# Side-chain changes in a minibinder against a *Paralysiella testudinis* solute binding protein

## Target and site

The target was a transferrin-binding protein-like solute binding protein from *Paralysiella testudinis*, possibly a single domain of it. The site lay mostly on its β-strands, with some neighbouring loop residues.

Target sequence: MSYARYGVVKVDGNPIVFAQGNLSTDTPTTGKATYEGLSVHVAGSAAPITGDSRFDVDFGAKKLIGVVGVAGGGIELSADITGNTFSGTHQISGVQTQGAFYGPQAAELSGTYSNKAANYNGAFGAVKQP

Starting minibinder, 73 residues: MKKIEVEIKDGIIKMEIDGEVALFIAGVSEKQAEKVVKFLLKNGFEEKDGKLVQKKNKLSPEEIIKEIMKLLQ

Structure prediction before any mutation:
Amino acid sequence: MSYARYGVVKVDGNPIVFAQGNLSTDTPTTGKATYEGLSVHVAGSAAPITGDSRFDVDFGAKKLIGVVGVAGGGIELSADITGNTFSGTHQISGVQTQGAFYGPQAAELSGTYSNKAANYNGAFGAVKQP
Amino acid sequence: MKKIEVEIKDGIIKMEIDGEVALFIAGVSEKQAEKVVKFLLKNGFEEKDGKLVQKKNKLSPEEIIKEIMKLLQ
């Protein structure tokens, strides 16, 4: 990735997930795109694990649906787009997602998710596919 | 003295303190990775077995994390 970075900090037993970078200022308001990339997942006191990520983005409808890969499965993410950022709560699992688009014409996306009831957090970063 | 190790590989920076992950960053460019390696080598780290290991306690874990994050902006 060229515009966004993501990860986790855990100095005092409590993991803090993050995403940052050069925020998009010209995020599309129409059309659709697919993004593919990676993720990092932290459950309880376990060591962080990496996975893949995939996002289907509808800029016209202002909707984002994603999946981050976790050992033998996946976590579905759902968000609404506001300007250059997105946030939402998945209706079934309650997982909360927040993030942003980065680089020119939303070249990249990155964000975090959390589920307090299930005691996990994560971060993701993905690149727009042709 | 706690054992601090940093591995920088495939766009990922991972720092461990006594075998426990304290920092994990992905999406790191090759240029940014080079900056982090240079910073660590100048600040008491040495290369060993594909990792950077703290040999001189010049910086706290918090200071190392802060400087790494600053180098990635």
């Amino acid at each position: 990735m060229s515009y966004a970075r993501y990860g986790v900090v855990k100095v005092d037993g409590n993991p803090i997930v993050f995403a940052q970078g050069n925020l998009s200022t010209d995020t599309p308001t129409t059309g659709k795109a697919t993004y593919e990339g990676l993720s990092v997942h932290v459950a309880g006191s376990a060591a962080p694990i990496t996975g893949d990520s995939r996002f289907d983005v509808d800029f016209g409808a202002k909707k984002l649906i994603g999946v981050v890969g976790v050992a033998g499965g996946g976590i579905e993410l759902s968000a609404d787009i506001t300007g250059n950022t997105f946030s939402g709560t998945h209706q079934i699992s309650g997982v909360q997602t927040q993030g942003a688009f980065y680089g020119p014409q939303a070249a990249e996306l990155s964000g975090t998710y959390s589920n307090k009831a299930a005691n996990y957090n994560g971060a993701f970063g993905a690149v727009k596919q042709p | 003295m706690k054992k601090i190790e940093v591995e920088i590989k495939d766009g990922i920076i991972k720092m461990e303190i006594d075998g426990e992950v304290a920092l994990f960053i992905a999406g790191v460019s090759e240029k940014q990775a080079e900056k982090v390696v240079k910073f660590l080598l100048k600040n008491g780290f040495e290369e060993k077995d594909g990792k950077l290991v703290q040999k001189k306690n010049k910086l706290s874990p918090e200071e190392i994390i802060k400087e790494i994050m600053k180098l990635l902006q």

All structures and changes in binding described here came from computation, not experiment.

In the starting model, the binder's third strand ran antiparallel to a target strand, with backbone hydrogen bonds from binder Ala22, Phe24 and Ala26 to target Lys10, Val8 and Tyr6, respectively. The binder's second helix added packing against target Val9, Val11 and Phe18. Each trial was built on and compared with the current lead, initially the starting design.

## Trial 1: Ala26Thr

Ala26Thr had a strongly negative predicted effect. In the binder's third strand, Ala26 had hydrogen-bonded to the backbone of target Tyr6 and packed against that residue. The variant could not be placed confidently on the target. A polar side chain that branches next to the backbone may fit poorly here, though no reliable structure was available to show it.

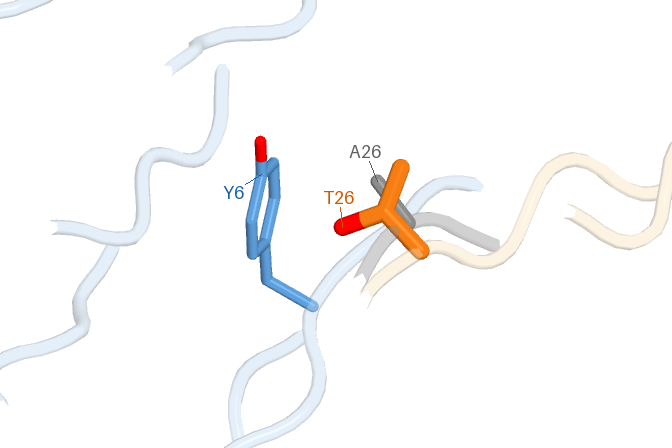
Ala26Thr beside target Tyr6, with the old side chain in gray, the new one in orange and target residues in blue. Throughout, dashed lines are the polar contacts of just the one model drawn; a bond that most other predictions lack is treated as absent in the text.

## Trial 2: Met69Thr

The predicted effect of Met69Thr was negative. Met69 had reached from the binder's second helix to target Phe18, whereas threonine made no consistent contact. Methionine's long, flexible side chain suits an aromatic surface, and threonine was probably too short to span the gap.

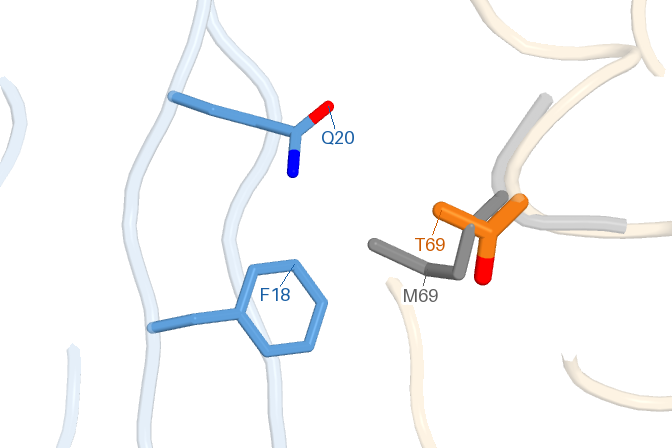
Met69Thr with target Phe18 and Gln20.

## Trial 3: Ile25Val

Ile25Val gave a positive predicted effect and became the current lead. Both residues packed from the binder's third strand against target Phe18, so the contacts did not explain the gain. Valine retained the hydrophobic, β-branched character that suits a strand while shedding one carbon.

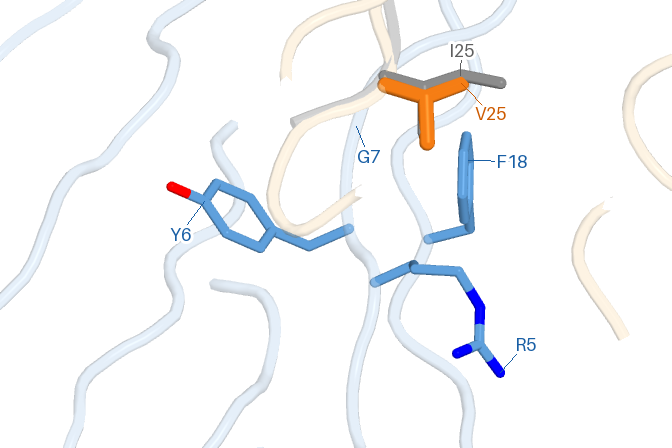
Ile25Val with target Arg5, Tyr6, Gly7 and Phe18.

## Trial 4: Ala22Asp/Ala26Asp/Gly27Val

For Ala22Asp/Ala26Asp/Gly27Val, the predicted effect was large and negative. The binder's two alanines had paired with target Lys10 and Tyr6, and Gly27, in the following loop, had only grazed Met1, Ala4, Arg5 and Tyr6. No dependable binding arrangement emerged. Aspartate is a poor strand former and costly to bury, and valine restricts a backbone that glycine leaves free, so any of the changes could have contributed.

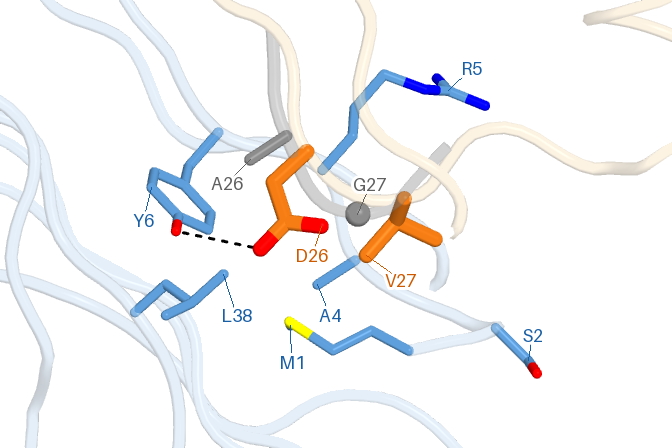
Ala26Asp and Gly27Val near target Met1, Ser2, Ala4, Arg5, Tyr6 and Leu38.

## Trial 5: Ala22Tyr

With Ala22Tyr, the effect on predicted binding was sharply negative. This third-strand position kept its backbone hydrogen bond to target Lys10, but the ring gained no packing partner and the binder shifted on the target. The shift suggested that a bulky side chain was hard to accommodate at this end of the paired strands.

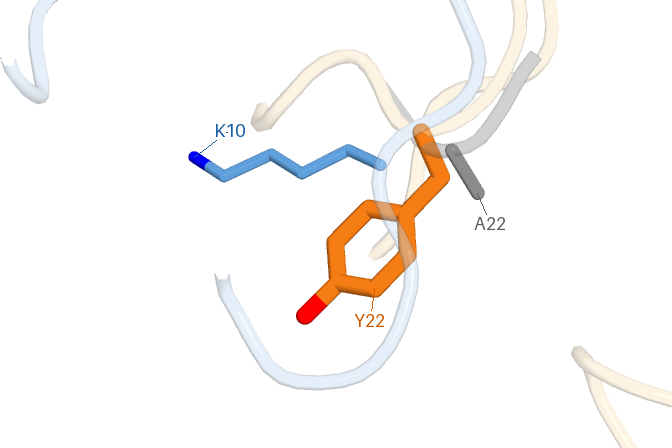
Ala22Tyr beside target Lys10.

## Trial 6: Ala26Phe

The predicted effect of Ala26Phe was positive, and the change was carried forward. Binder Phe26 preserved the backbone hydrogen bond and packing with target Tyr6 and also reached Leu38, Val40 and Thr50. Its ring probably covered a largely nonpolar patch that alanine had left open. The earlier threonine result was therefore unlikely to reflect a simple lack of room.

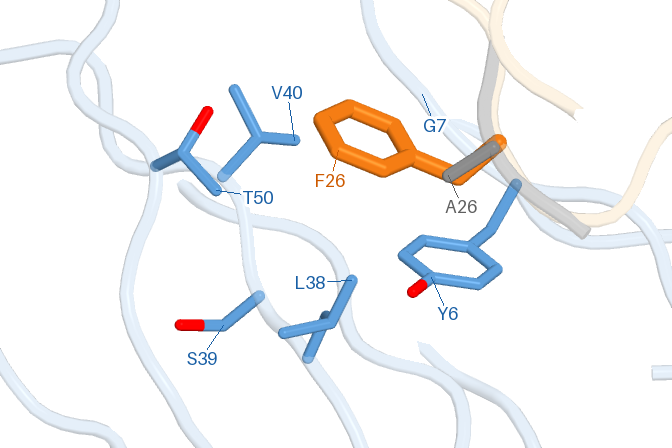
Ala26Phe with target Tyr6, Gly7, Leu38, Ser39, Val40 and Thr50.

## Trial 7: Asn57Asp

Asn57Asp was essentially neutral in the prediction and was not kept. Neither residue at this binder loop position made a steady contact with the target, so the added negative charge had no evident partner to attract or repel.

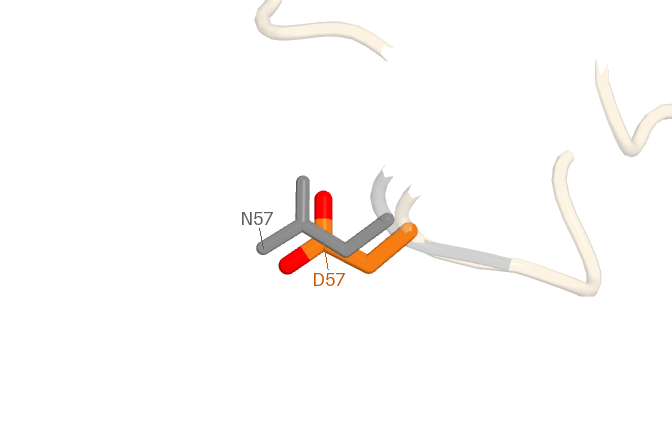
Asn57Asp, with no target residue close enough to be drawn.

## Trial 8: Ile17Val

Predicted binding was about the same with Ile17Val, and the current lead stood. This position, in the binder's second strand, had no persistent target contact before or after. Elsewhere, binder Glu62 no longer lay close to the like-charged target Asp12, but relief of that potential repulsion brought no evident benefit.

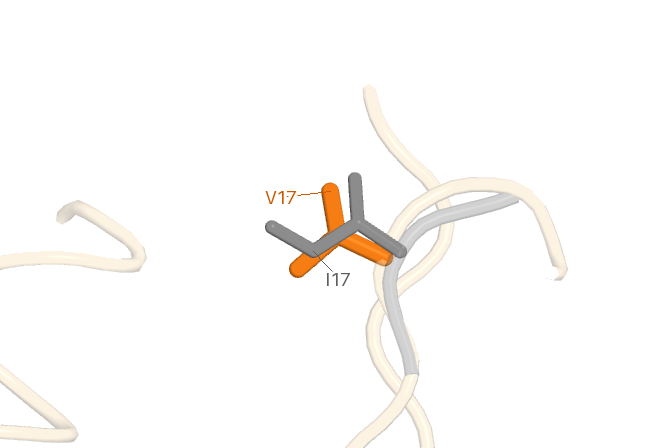
Ile17Val, with no target residue within drawing range.

## Trial 9: Gly27Ser/Leu72Phe/Gln73Thr

Together, Gly27Ser/Leu72Phe/Gln73Thr had a strongly negative predicted effect. Binder Leu72, in the second helix, had hydrogen-bonded through its backbone to target Arg5. Gly27 had brushed the target's N-terminal residues, and the terminal Gln73 had brushed Gln20. None of the replacements held a steady contact, the binder moved, and its Phe26 lost target Leu38. The Glu62 approach to target Asp12 also disappeared. The displacement may explain the loss, but could not be assigned to one change.

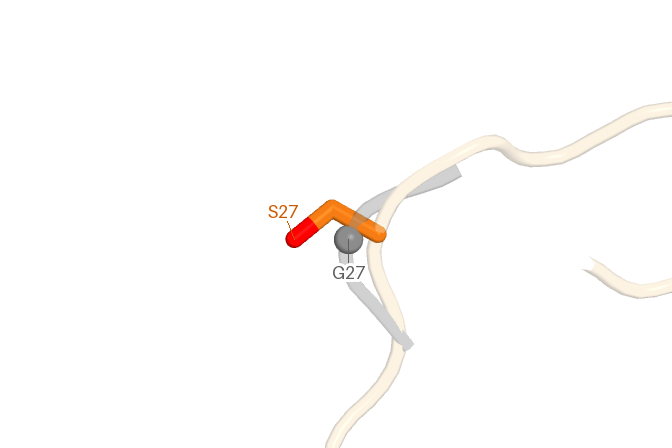
Gly27Ser, with the earlier binder superposed on the new pose and no target residue near enough to be drawn.

## Trial 10: Val25Phe

Val25Phe produced a large negative predicted effect. From the binder's third strand, phenylalanine still packed against target Phe18 and also touched Arg5, so lost contact at this position was not the explanation. The rigid ring may have been too bulky for a space that suited a smaller aliphatic residue.

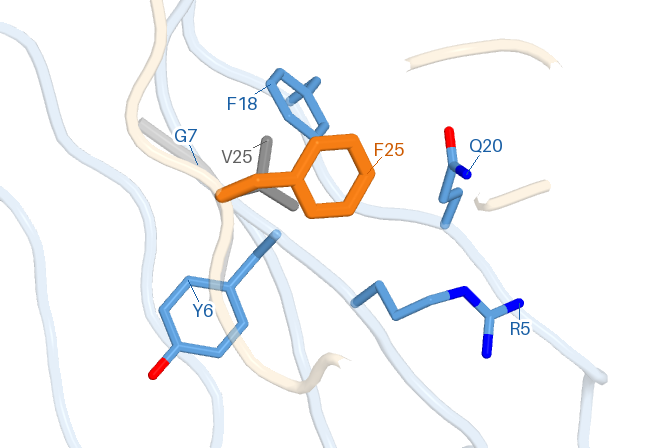
Val25Phe with target Arg5, Tyr6, Gly7, Phe18 and Gln20.

## Trial 11: Ser29Thr/Lys31Glu/Lys58Ile

The combination Ser29Thr/Lys31Glu/Lys58Ile had a positive predicted effect and became the current lead. Binder Thr29, in the loop after the third strand, packed against target Ser2, where serine had made no stable contact, and binder Val25 gained packing with Arg5. Positions 31, in the first helix, and 58, in a loop, remained without steady target contacts. Threonine's extra methyl group or the binder's reduced positive charge may have helped, but the contributions were not separated.

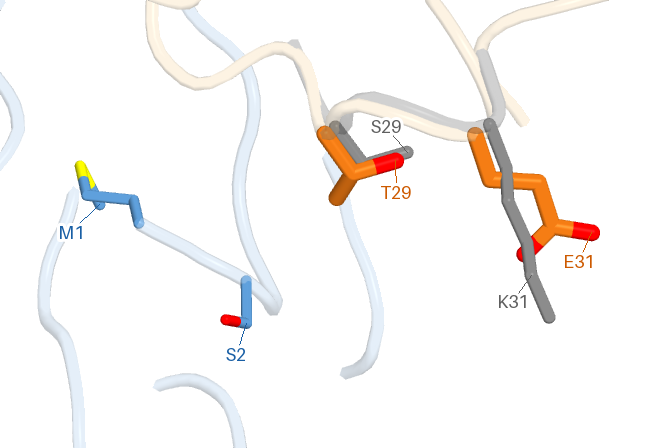
Ser29Thr and Lys31Glu with target Met1 and Ser2.

## Trial 12: Val25Leu

Val25Leu had no appreciable predicted effect and was not adopted. Leucine kept the strand's packing against target Phe18 but not Arg5, which binder Leu72 now packed against. Binder Leu23, Thr29 and Gln32 lost their contacts with target Val9, Ser2 and Arg5, respectively. These contacts appeared able to rearrange at little net cost.

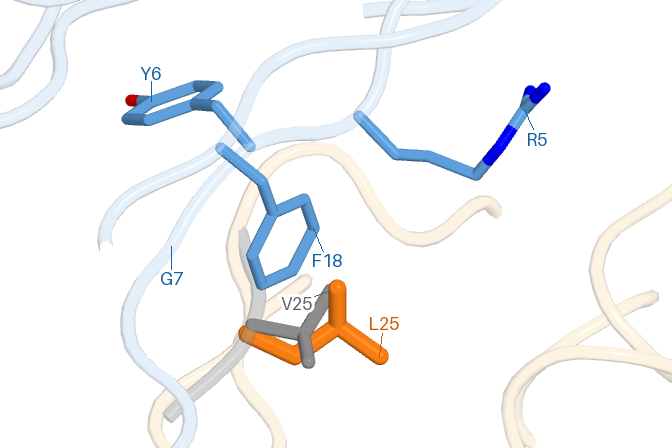
Val25Leu with target Arg5, Tyr6, Gly7 and Phe18.

## Trial 13: Val25Ile

Val25Ile left predicted binding roughly unchanged, and valine was retained. Isoleucine packed against target Phe18 without Arg5, while binder Thr29 lost target Ser2 and binder Ile65 lost Val9. The advantage of valine in trial 3 thus did not recur in this background, suggesting that the choice among aliphatic residues depended on context.

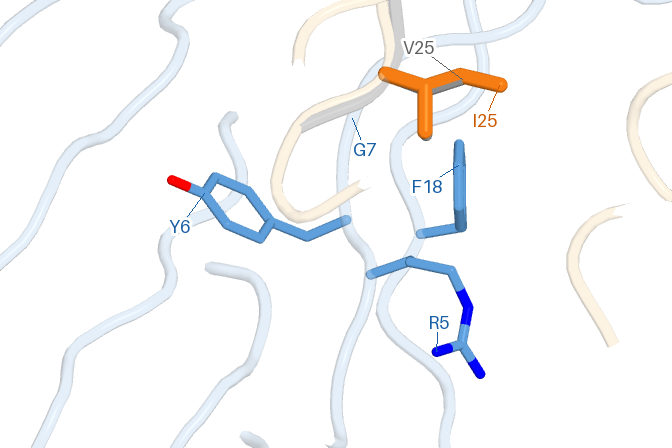
Val25Ile with target Arg5, Tyr6, Gly7 and Phe18.

## Trial 14: Phe24Met/Val25Glu/Met69Phe

A strongly negative effect was predicted for Phe24Met/Val25Glu/Met69Phe. In the binder's third strand, Met24 kept the backbone hydrogen bond to target Val8 but lost the packing on Val40. Glu25 lost Arg5, and both it and the helical Phe69 lay against target Phe18. Binder Leu23 and Leu72 gained packing on Phe18 and Arg5, while Thr29 and Gln32 lost theirs. A carboxylate against an aromatic ring and the removal of Phe24 were both plausible costs, neither tested alone.

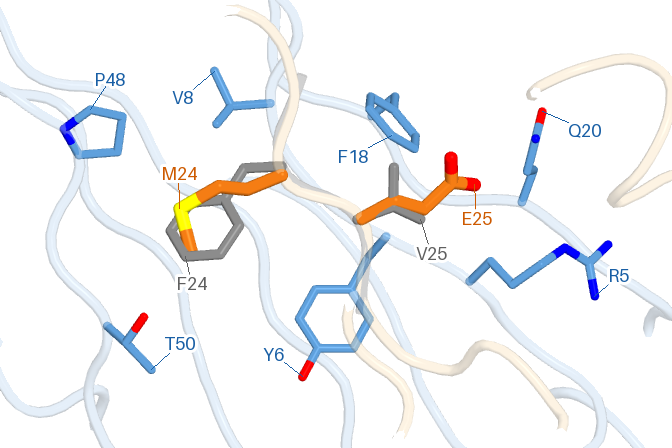
Phe24Met and Val25Glu with target Arg5, Tyr6, Val8, Phe18, Gln20, Pro48 and Thr50.

## Trial 15: Phe26Tyr

For Phe26Tyr, the predicted effect was negative. Tyrosine retained this strand position's contacts, adding packing on target Gly7 and a hydrogen bond to Thr50. However, binder Phe24 exchanged target Val40 for Val8, Leu23 lost Val9, and Thr29 lost Ser2. The new hydrogen bond may not have repaid the cost of placing a hydroxyl in a mostly nonpolar patch and disturbing the neighbouring ring.

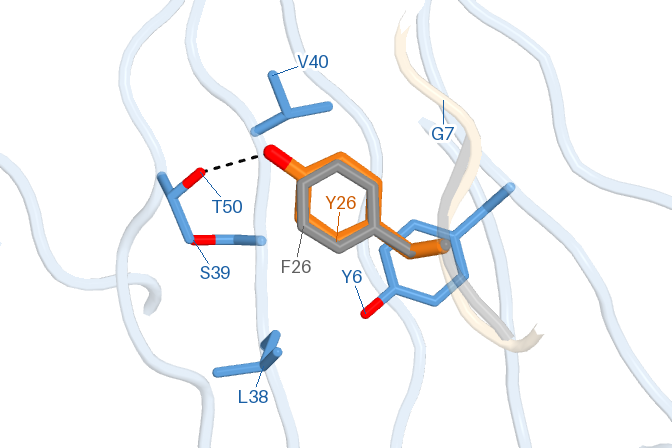
Phe26Tyr with target Tyr6, Gly7, Leu38, Ser39, Val40 and Thr50.

## Trial 16: Val21Ile

Val21Ile made little difference to predicted binding and was not kept. Both side chains packed from the binder's third strand against Pro48 in a target loop. The extra carbon found no new partner, and valine appeared sufficient for this hydrophobic contact.

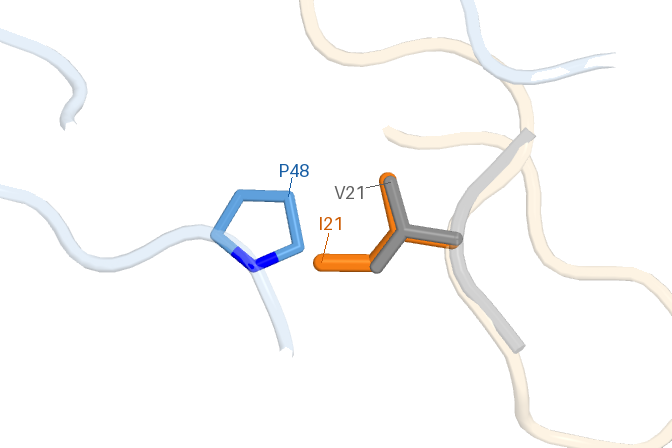
Val21Ile beside target Pro48.

## Trial 17: Phe26Ala/Thr29Ser/Met69Asn

The predicted effect of Phe26Ala/Thr29Ser/Met69Asn was negative by a wide margin. Binder Ala26 held on to target Tyr6 but no longer reached Leu38, Val40 or Thr50. Ser29 lost target Ser2, and Asn69 lost Phe18. Binder Leu23 and Ile65 also released target Val9, and Gln32 released Arg5. The result agreed with the single changes at positions 26 and 69, which pointed to a need for nonpolar reach, although the share of each was unknown.

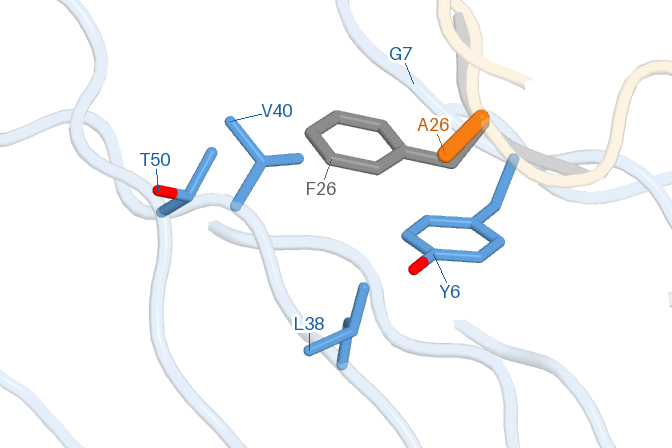
Phe26Ala with target Tyr6, Gly7, Leu38, Val40 and Thr50.

## Trial 18: Ala22Asp/Phe26Trp/Leu72Trp

Ala22Asp/Phe26Trp/Leu72Trp had a large negative effect in the prediction. The original binder residues had made backbone hydrogen bonds to target Lys10, Tyr6 and Arg5, respectively, and Phe26 had covered the patch around Val40. The variant's placement was too uncertain to interpret. Aspartate could have weakened the strand, or either tryptophan could have been too large.

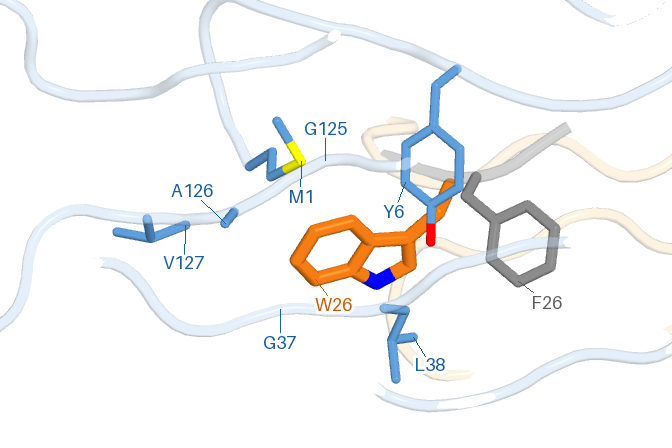
Phe26Trp with target Met1, Tyr6, Gly37, Leu38, Gly125, Ala126 and Val127.

## Trial 19: Ala22Ser/Phe24Pro/Met69Tyr

With Ala22Ser/Phe24Pro/Met69Tyr, the predicted effect was strongly negative. Binder Ala22 and Phe24 had paired with target Lys10 and Val8, while Phe24 and Met69 had packed on Val40 and Phe18. No reliable complex was obtained. Proline lacks the backbone NH used in strand pairing and was a likely cause, but the other changes could not be excluded.

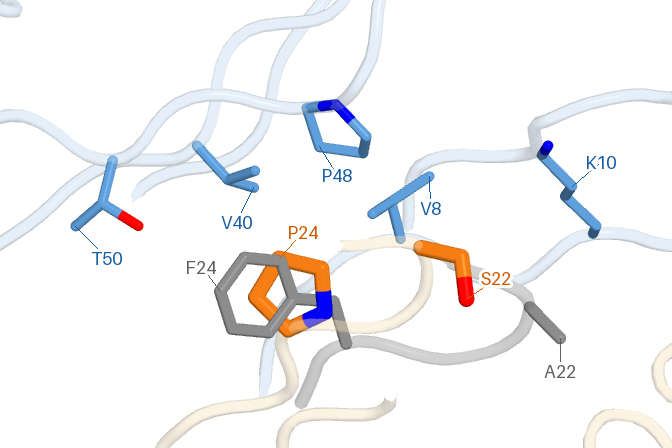
Phe24Pro and Ala22Ser with target Val8, Lys10, Val40, Pro48 and Thr50.

## Final design

The best design was the lead from trial 11, carrying Ile25Val/Ala26Phe/Ser29Thr/Lys31Glu/Lys58Ile. Its predicted binding was far better than that of the starting design, and its interface was modelled with confidence.

Final sequence: MKKIEVEIKDGIIKMEIDGEVALFVFGVTEEQAEKVVKFLLKNGFEEKDGKLVQKKNILSPEEIIKEIMKLLQ

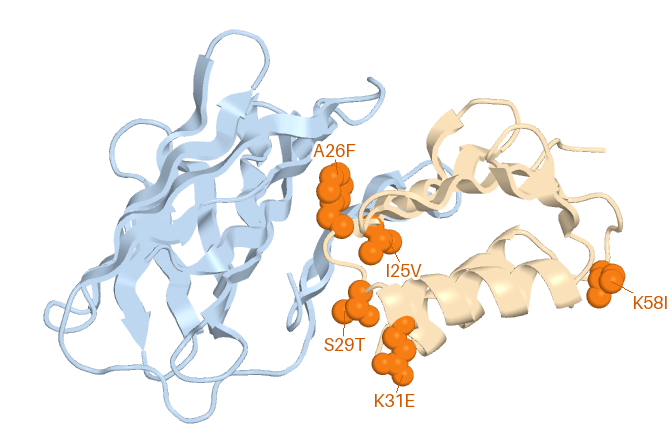
The whole final complex, with the target in pale blue, the binder in pale orange and side chains that differ from the start as orange spheres.

## What the predictions favored against this target

The predictions favored a binder strand paired through positions 22, 24 and 26 with the backbone of target Lys10, Val8 and Tyr6, and flanked by nonpolar packing. Phenylalanine was the preferred residue at binder position 26, where it covered target Tyr6, Leu38, Val40 and Thr50. Tyrosine did worse there, and threonine did far worse than alanine. Binder Phe24 packed on target Val40 and Ala22 was best left small, although position 24 was varied only in combinations.

Target Phe18 was best met by an aliphatic residue at binder position 25, whether valine, leucine or isoleucine, and by the long side chain of Met69. Valine or isoleucine at binder position 21 served target Pro48. Binder Leu23 and Ile65 against target Val9, and the backbone of Leu72 against Arg5, supported the modelled interface. Thr29 arrived in a favorable combination, but its contact with target Ser2 could be lost with little predicted cost.

The predictions argued against aromatic bulk at binder positions 22 and 25 and a short polar residue at 69. With less certainty, because they were tried only alongside other changes, they also disfavored acidic residues or proline in the pairing strand. Extra contacts did not by themselves improve predicted binding, which appeared to depend on side chains that fitted the nonpolar surface while leaving the strand pairing undisturbed.